Client: The target is a MazF family transcriptional regulator from Actinomycetes.

Target sequence: MRQGQVWQFERDRPSKEDDPRTPYRVVVSADYRLPPERRWVLTVPIVSTLDVDTPVAVRLQPGDPVKGFIRADEVTRTYVPWLTGPVGMITVATLNALAAALRTEMDL

Starting minibinder: HDESEEEAEEFREQLRFLFRQLRELREIIKNNPDFSEDELIQITWAAIEIGINFLEIVDEFAEKFPEVGPEADDLRKEFKEIFREM

Predicted complex (target, then binder):
């Protein structure tokens, strides 16, 4: 597991039509804080749609492993055994945009 | 019987620890101005993770002890200043 990887989180699988959730999350914990030393990591969810384009949502680009939007306002601690993957790695540009979005969300 | 004051001090100790972690990162940046892009990304995310933990703890502190609201606001300001100096 490495920072910037997209992992599957089955509990976020869309259950109904119009559900914007996807079963994908981006790992945002720094590499030195990742397994095997830790059982919990920080992730942000990827959703398929947004109501509005906000500075705390990061639009995924063609170089990224999946389509959609990263919800930086939904950062949470995620239990590592419930993650499967990796599916791929987001680009450096996307990772930098995500860092800026998280700083905006935290007013840092 | 003042167990609530002991609990409030526990929150303050956790917050002091997070301030120390952030100041240590700031010192690492100051001592190595020639970081690669990858190294800078890792340090930025380490600071963001400390910030997420800080906001969680300070918000819980203010929620459990509403009387510390002004103290919590001062702590948020101090933390933001260190974070912005990085």
């Amino acid at each position: 597991m490495r920072q910037g990887q997209v992992w599957q989180f089955e509990r976020d699988r869309p259950s109904k039509e119009d559900d914007p959730r996807t079963p994908y999350r981006v790992v945002v914990s720094a590499d030195y804080r990742l397994p095997p030393e830790r059982r919990w990591v920080l992730t942000v969810p990827i959703v398929s749609t947004l109501d509005v384009d906000t500075p705390v949502a990061v639009r995924l680009q063609p170089g990224d492993p999946v389509k959609g939007f990263i919800r930086a306002d939904e950062v949470t601690r995620t239990y590592v055994p419930w993650l499967t993957g990796p599916v791929g790695m987001i680009t450096v540009a996307t990772l930098n945009a995500l860092a800026a979005a998280l700083r905006t969300e935290m007013d840092l | 019987h003042d167990e609530s004051e002991e609990e409030a001090e526990e929150f303050r100790e956790q917050l002091r620890f997070l301030f120390r972690q952030l100041r240590e990162l700031r010192e690492i940046i100051k001592n190595n101005p020639d970081f690669s892009e990858d190294e800078l990304i890792q340090i930025t995310w380490a600071a963001i993770e400390i910030g997420i933990n800080f906001l969680e703890i300070v918000d819980e502190f203010a929620e459990k002890f509403p009387e510390v609201g002004p103290e919590a606001d001062d702590l948020r300001k101090e933390f933001k200043e260190i974070f912005r100096e990085m």

Consultant: Every structure and outcome here comes from a model's prediction, and none from an experiment.

Client: What does Gln42Ile + Ile48Thr + Ile52Leu do to the starting binder?

Consultant: It ranks lower, so the start remains the running best. Originally, on the binder's second helix, Gln42 hydrogen-bonds to target Gln3 and Asp31, Ile48 rests against target Ala99, Leu102 and Arg103, and Ile52 meets target Leu42, Val75 and Met106. The mutant cannot be placed reliably. Lost hydrogen bonds or a poorer hydrophobic fit could be responsible.

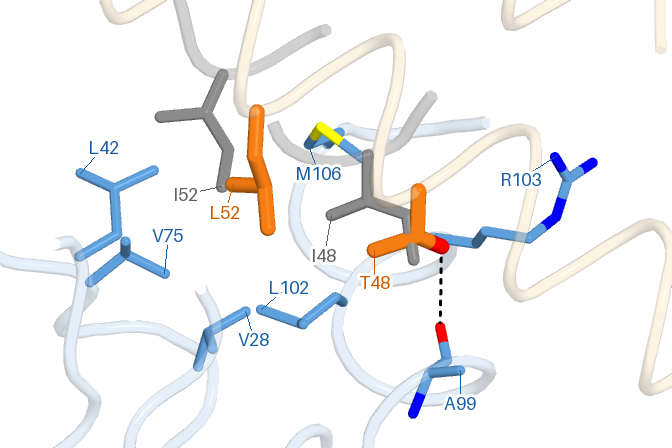
Ile48Thr and Ile52Leu near target Leu42, Leu102 and Met106, with old side chains gray, new ones orange and target residues blue. Only one of the repeated predictions is pictured each time, with dashes for its possible hydrogen bonds; the description keeps to bonds found in a majority of the models.

Client: And Ile48Val + Glu49Gln + Glu56Ser?

Consultant: This is predicted to weaken binding and is dropped. Binder Glu49 and Glu56 form salt bridges with target Arg33 and Arg77, respectively. The mutant removes both charges and shortens a hydrophobic side chain, but its position on the target is uncertain, as is the cause.

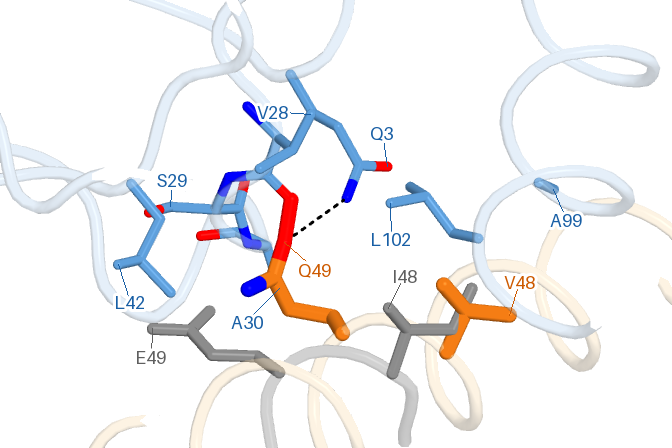
Glu49Gln and Ile48Val with target Ser29, Leu42, Ala99 and Leu102.

Client: What about Ile41Val + Glu56Asp + Lys80Arg?

Consultant: By the model, it is less likely to bind. In the running best, Ile41 touches target Leu95, Glu56 pairs with target Arg77, and third-helix Lys80 pairs with target Asp107. Each substitution preserves chemical character, yet no dependable arrangement emerges, suggesting that reach and shape matter too.

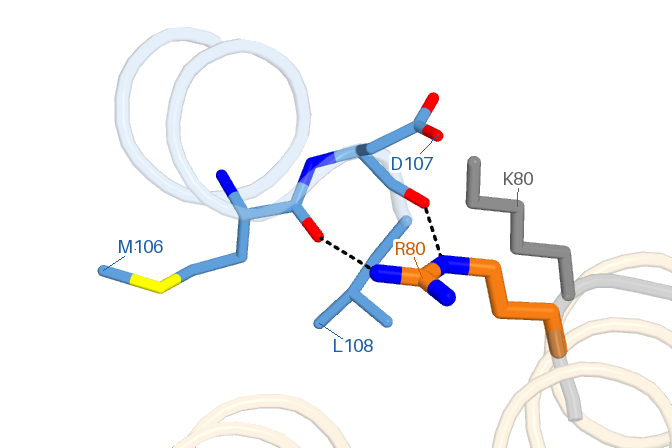
Lys80Arg beside target Met106, Asp107 and Leu108.

Client: How does Ile52Val + Leu55Ala + Lys80Arg fare?

Consultant: It ranks below the start. Binder Ile52 and Leu55 both lie against target Met106, and smaller side chains may leave it poorly covered. That is only an inference, since the mutant has no trustworthy placement and the partner of target Asp107 also changes.

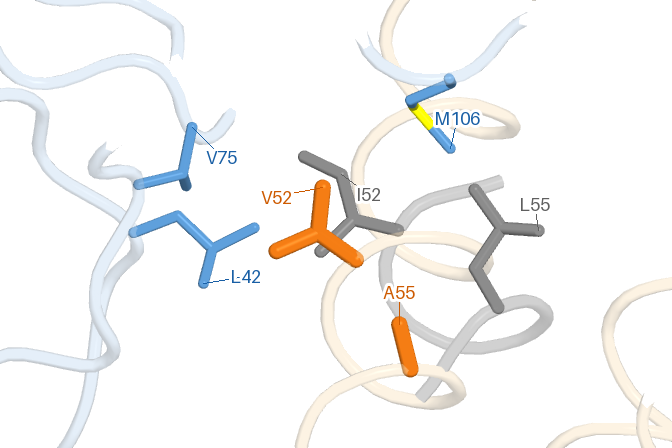
Ile52Val and Leu55Ala with target Leu42, Val75 and Met106.

Client: And Gln42Tyr + Leu55Tyr + Phe83Ile?

Consultant: Predicted binding weakens, and the start stays in place. The substitutions replace the binder's hydrogen-bonding Gln42, its Leu55 against target Met106, and its Phe83 against target Arg103 and Leu108. The model cannot settle on a complex, so the new contacts are unknown.

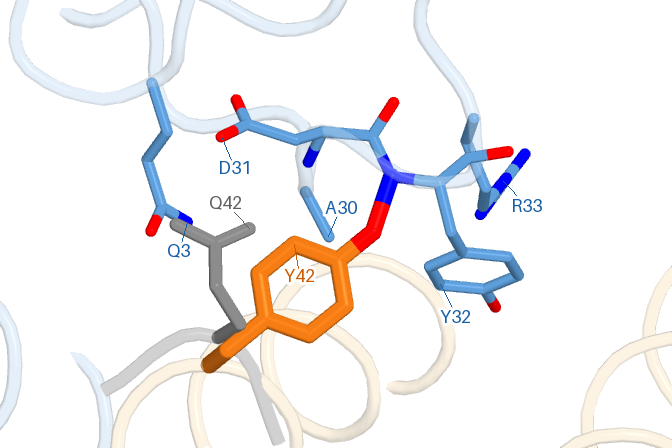
Gln42Tyr near target Gln3, Asp31 and Tyr32.

Client: What happens with Ile29Val + Gly51Ala + Glu56Phe?

Consultant: The modelled interface improves greatly, making this the running best. Binder Gly51 only grazes target Met106 and Leu108, whereas Ala51 sets a methyl group against Met106. Alanine also generally steadies a helix. Phe56 gives up the salt bridge to target Arg77 and lies against that residue instead. Position 29, in the first helix, has no lasting target contact either way.

Elsewhere, binder Arg84 gains a salt bridge and a backbone hydrogen bond to target Asp107, Lys80 shifts its packing from target Asp107 to Leu108, and Gln42 loses its hydrogen bond to target Gln3. Better nonpolar coverage plausibly helps, though no single substitution can take the credit.

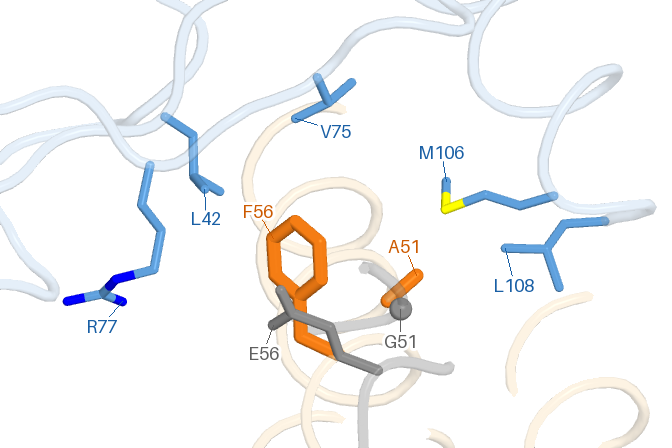
Glu56Phe and Gly51Ala with target Val75, Arg77 and Met106.

Client: What does Leu55Phe do on that background?

Consultant: It is predicted to strengthen binding and is carried forward. The leucine contacts target Met106, while the phenylalanine reaches Leu108 as well. As this is the only substitution, the gain belongs to it, probably because the broader ring covers more of this hydrophobic patch.

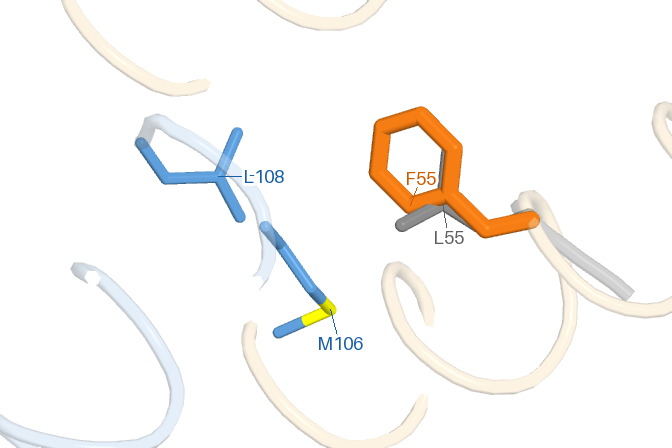
Leu55Phe beside target Met106 and Leu108.

Client: How about Leu25Pro + Ile48Thr + Asn53Gln?

Consultant: That ranks far lower and is discarded. Thr48 keeps the isoleucine's neighbours and adds a hydrogen bond to target Arg103, while position 53 stays marginal. However, Pro25 loses a faint contact with target Tyr32, binder Ala46 also leaves Tyr32, and binder Glu49 loses target Leu42 and a salt bridge to target Arg38. Proline may distort the first helix, but its effect is not isolated.

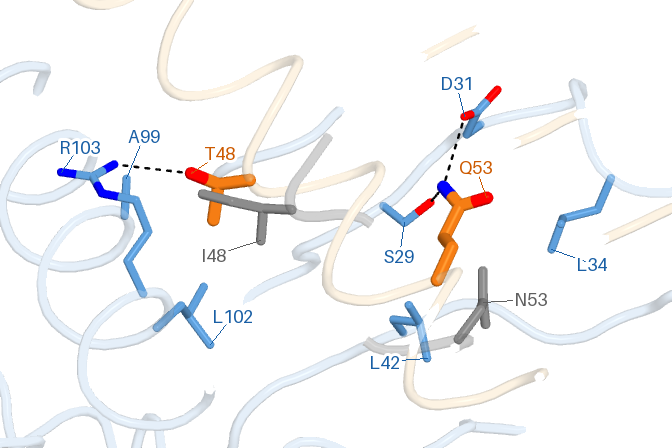
Ile48Thr and Asn53Gln with target Ser29, Leu42, Leu102 and Arg103.

Client: And Phe83Tyr?

Consultant: The ranking is essentially unchanged, so Phe83 stays. Either ring sits against target Arg103 and Leu108, and the added hydroxyl appears to be tolerated without contributing.

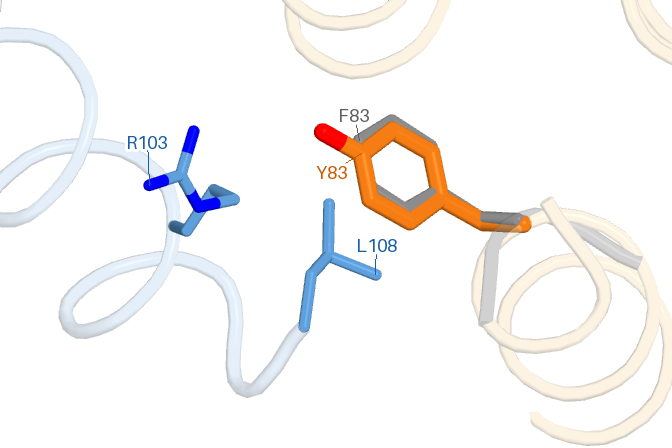
Phe83Tyr beside target Arg103 and Leu108.

Client: What about Trp45Asp?

Consultant: The model finds it far less likely to bind. Binder Trp45, on the second helix, occupies a largely hydrophobic site formed by target Gln3, Val28, Leu95, Leu98, Ala99 and Leu102. With aspartate, no reliable complex is predicted. A small, charged side chain would presumably leave the site unfilled and be costly to bury.

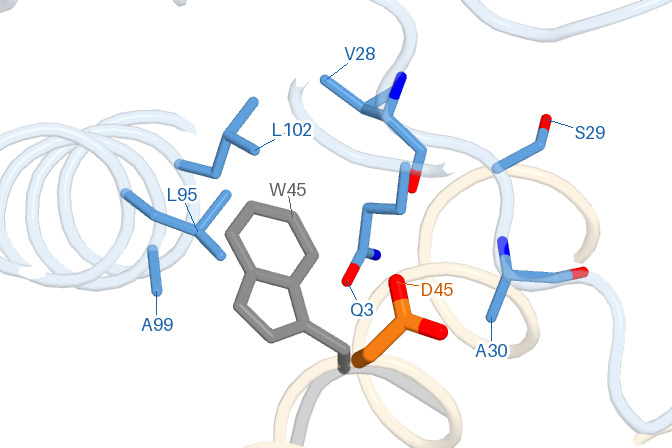
Trp45Asp laid onto the earlier design's pose, near target Val28, Leu95, Ala99 and Leu102.

Client: How does Ile41Arg + Thr44Asn + Ala46Met compare?

Consultant: It ranks higher and becomes the running best. Along the second helix, Arg41 hydrogen-bonds to target Asn96, which Ile41 only brushes. Asn44 hydrogen-bonds to target Arg103, whereas Thr44 has no stable contact. Met46 meets target Tyr32, as alanine does, and binder Ile52 gains target Leu102. The polar partnerships may explain the gain, but the contributions cannot be separated.

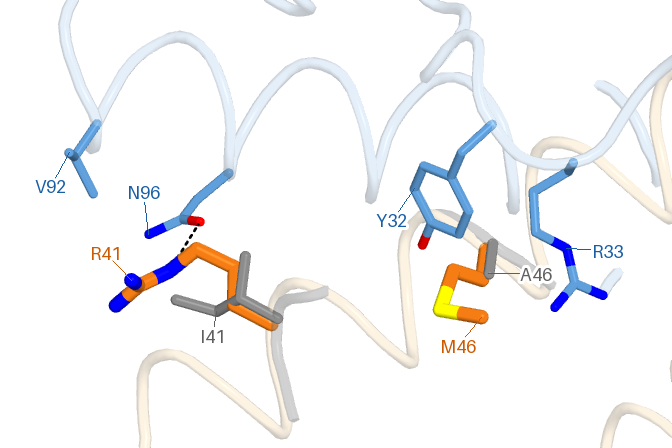
Ala46Met and Ile41Arg with target Tyr32, Val92 and Asn96.

Client: And Arg41Tyr + Lys80Asn + Arg84Glu?

Consultant: The modelled interface deteriorates sharply, so none is kept. Tyr41 loses the hydrogen bond to target Asn96. Both salt bridges to target Asp107 disappear, with Asn80 scarcely reaching Asp107 and Leu108, and Glu84 making no sustained contact. That acidic end of the target seems to favor positive partners, though the loss at binder position 41 may matter too.

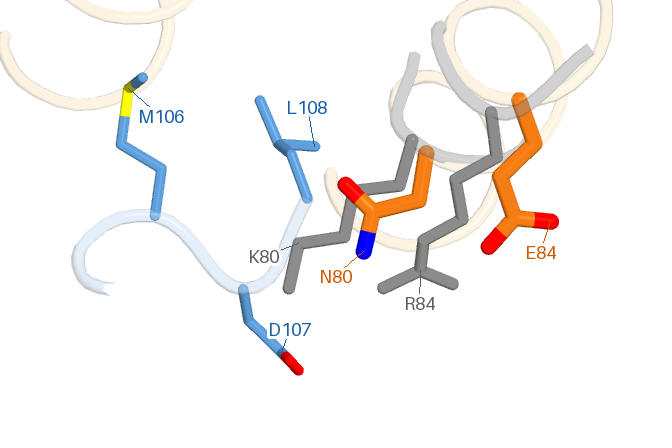
Lys80Asn and Arg84Glu near target Met106, Asp107 and Leu108.

Client: What does Trp45Met do?

Consultant: Binding is expected to weaken, and tryptophan stays. Methionine retains target Gln3, Leu95 and Ala99 but misses Val28, Leu98 and Leu102. Binder Arg41 picks up target Val92 without making up the difference. The site apparently needs bulk as well as hydrophobicity.

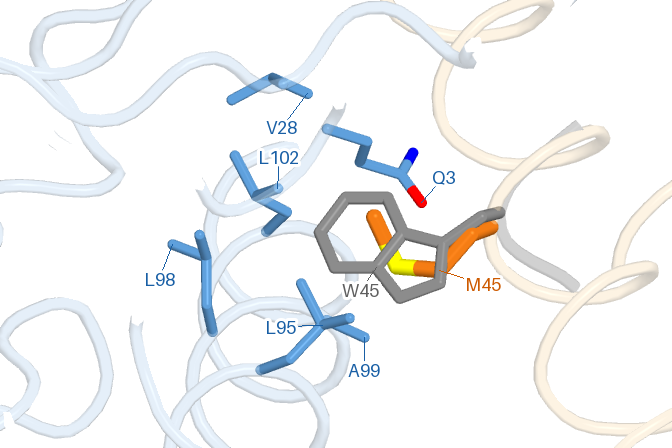
Trp45Met among target Val28, Leu95, Leu98 and Leu102.

Client: And Asp2Ser?

Consultant: It ranks about level and is not adopted. This position lies in a loop at the binder's beginning, where neither side chain engages the target steadily.

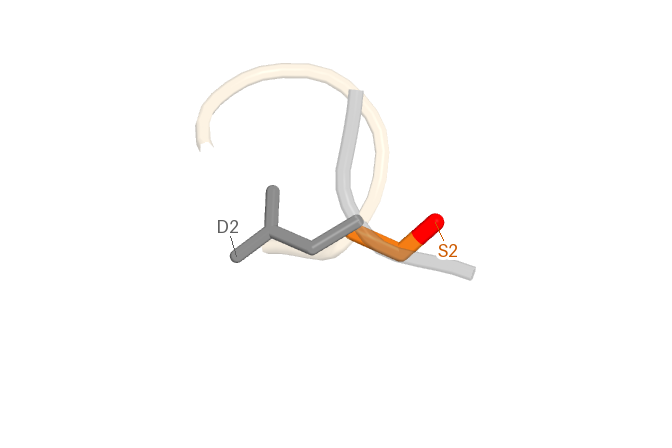
Asp2Ser, with no target residue close enough to draw.

Client: What comes of Glu13Arg + Gln21Glu + Trp45Phe?

Consultant: The mutant ranks lower and is set aside. In the first helix, position 13 stays out of contact, while Glu21 turns a glancing touch on target Arg33 into a salt bridge. Phe45 keeps target Gln3, Val28, Leu95 and Ala99 but loses Leu98 and Leu102, and binder Ile52 also loses Leu102. Given the methionine result, the smaller ring is the likeliest cause, though unproven.

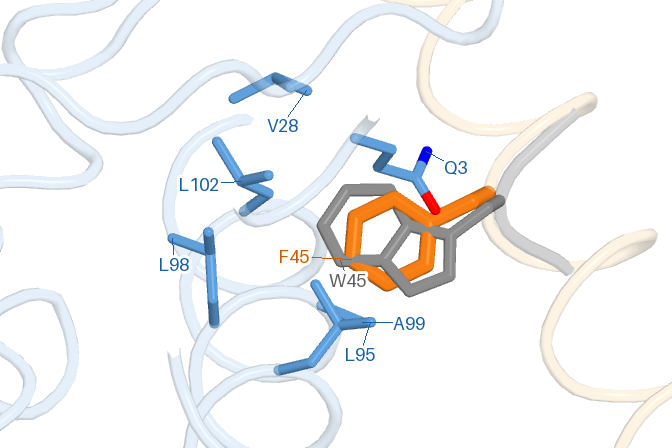
Trp45Phe among target Val28, Leu95, Leu98 and Leu102.

Client: How about Glu85Ser?

Consultant: Predicted binding holds steady, and Glu85 stays. Although it follows binder Arg84 in the third helix, neither glutamate nor serine here maintains a target contact.

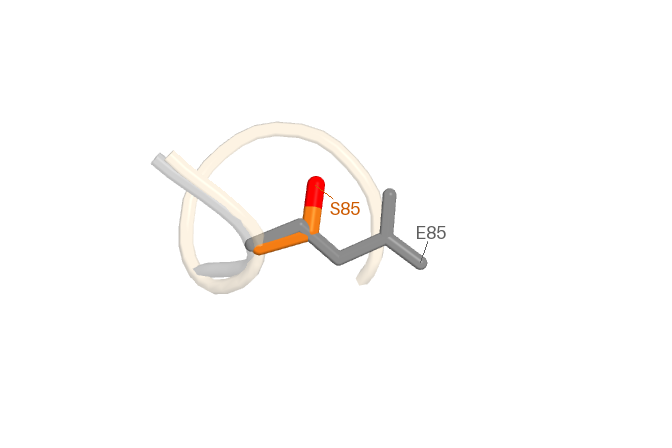
Glu85Ser, with no target residue within drawing range.

Client: And Leu22Ile?

Consultant: By the model, it is about as likely to bind, so the running best stands. This exchanges similar hydrophobic residues in the first helix, and neither consistently touches the target.

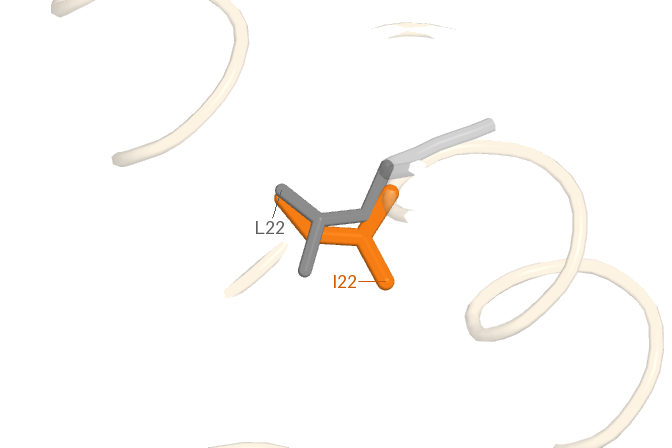
Leu22Ile, with no target residue near enough to show.

Client: What about Glu10Asp + Asp38Glu + Asp74Arg?

Consultant: The ranking hardly moves, and these are not carried forward. The positions are spread over the binder's three helices and lack stable target contacts before or after. Binder Ile52 loses target Leu102 and binder Phe56 loses target Leu42, and the contacts do not explain why this costs so little.

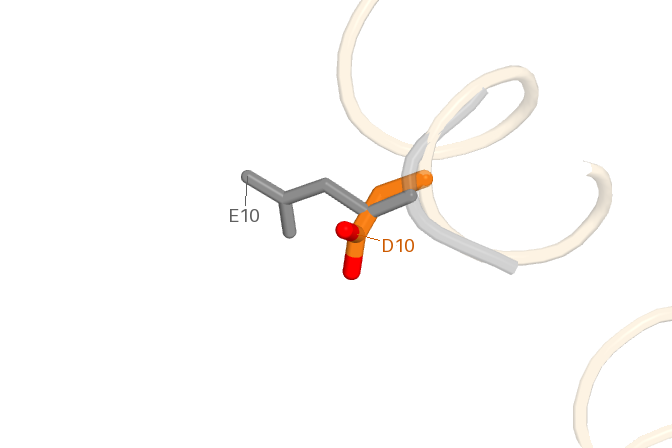
Glu10Asp, with no target residue close enough to appear.

Client: How does Glu49Met + Ala51Gly + Phe56Leu fare?

Consultant: The modelled interface deteriorates. Met49 still meets target Ser29 but loses the hydrogen bond to the backbone of target Ala30. Gly51 only skims target Met106. Where Phe56 covers target Leu42, Val75, Thr76 and Arg77, leucine makes only light contact, and binder Met46 also leaves target Tyr32. Any of these losses could contribute.

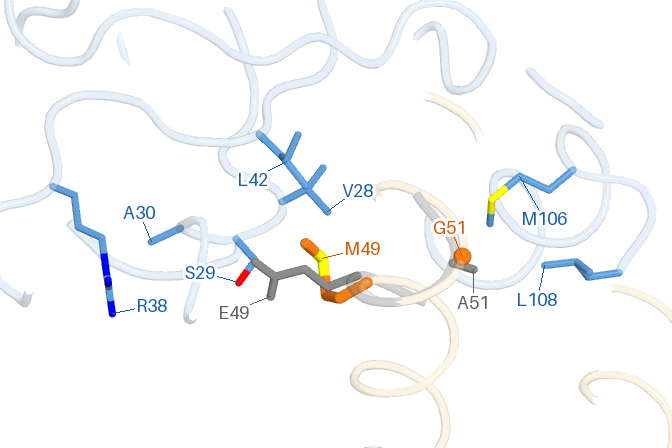
Glu49Met and Ala51Gly with target Ser29, Ala30 and Met106.

Client: Which design is best overall?

Consultant: The one carrying Ile29Val + Ile41Arg + Thr44Asn + Ala46Met + Gly51Ala + Leu55Phe + Glu56Phe. It ranks far above the start, and its interface is predicted with confidence.

Final sequence: HDESEEEAEEFREQLRFLFRQLRELREIVKNNPDFSEDELRQINWMAIEIAINFFFIVDEFAEKFPEVGPEADDLRKEFKEIFREM

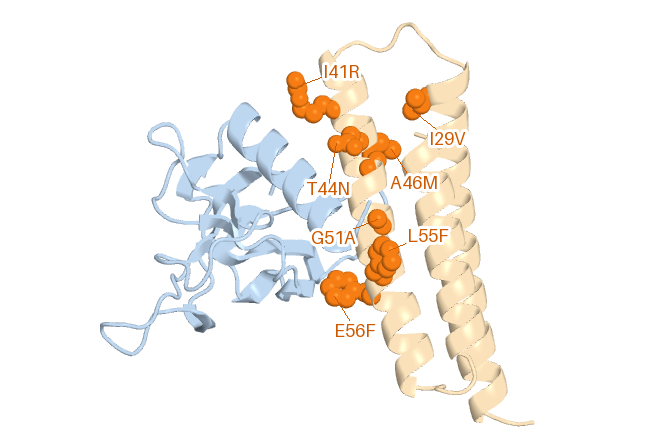
The whole final complex, with the target pale blue, the binder pale orange and side chains that differ from the start as orange spheres.

Client: So what does this target want from a binder?

Consultant: The predictions favor a broad hydrophobic face on the binder's second helix. The clearest evidence is for Trp45, which fills the site around target Val28, Leu98 and Leu102, and for phenylalanine over leucine at 55, beside target Met106. Ile48, Ala51, Ile52 and Phe56 complete that face, from target Ala99 across to Val75 and Arg77, though their support comes from combined substitutions.

Around it, again from combined substitutions, the model favors matched polar partners: binder Arg41 for target Asn96, Asn44 for target Arg103, Glu49 for the target's Ala30 backbone, and positive Lys80 and Arg84 for target Asp107. Binder Met46 covers target Tyr32, and either phenylalanine or tyrosine at 83 suits target Arg103 and Leu108.

The predictions argue against a smaller or charged residue at binder position 45 and, less directly, against trimming the hydrophobic face, removing the positive charges facing target Asp107, or putting proline in the first helix. Mutants altered only away from the interface make little predicted difference.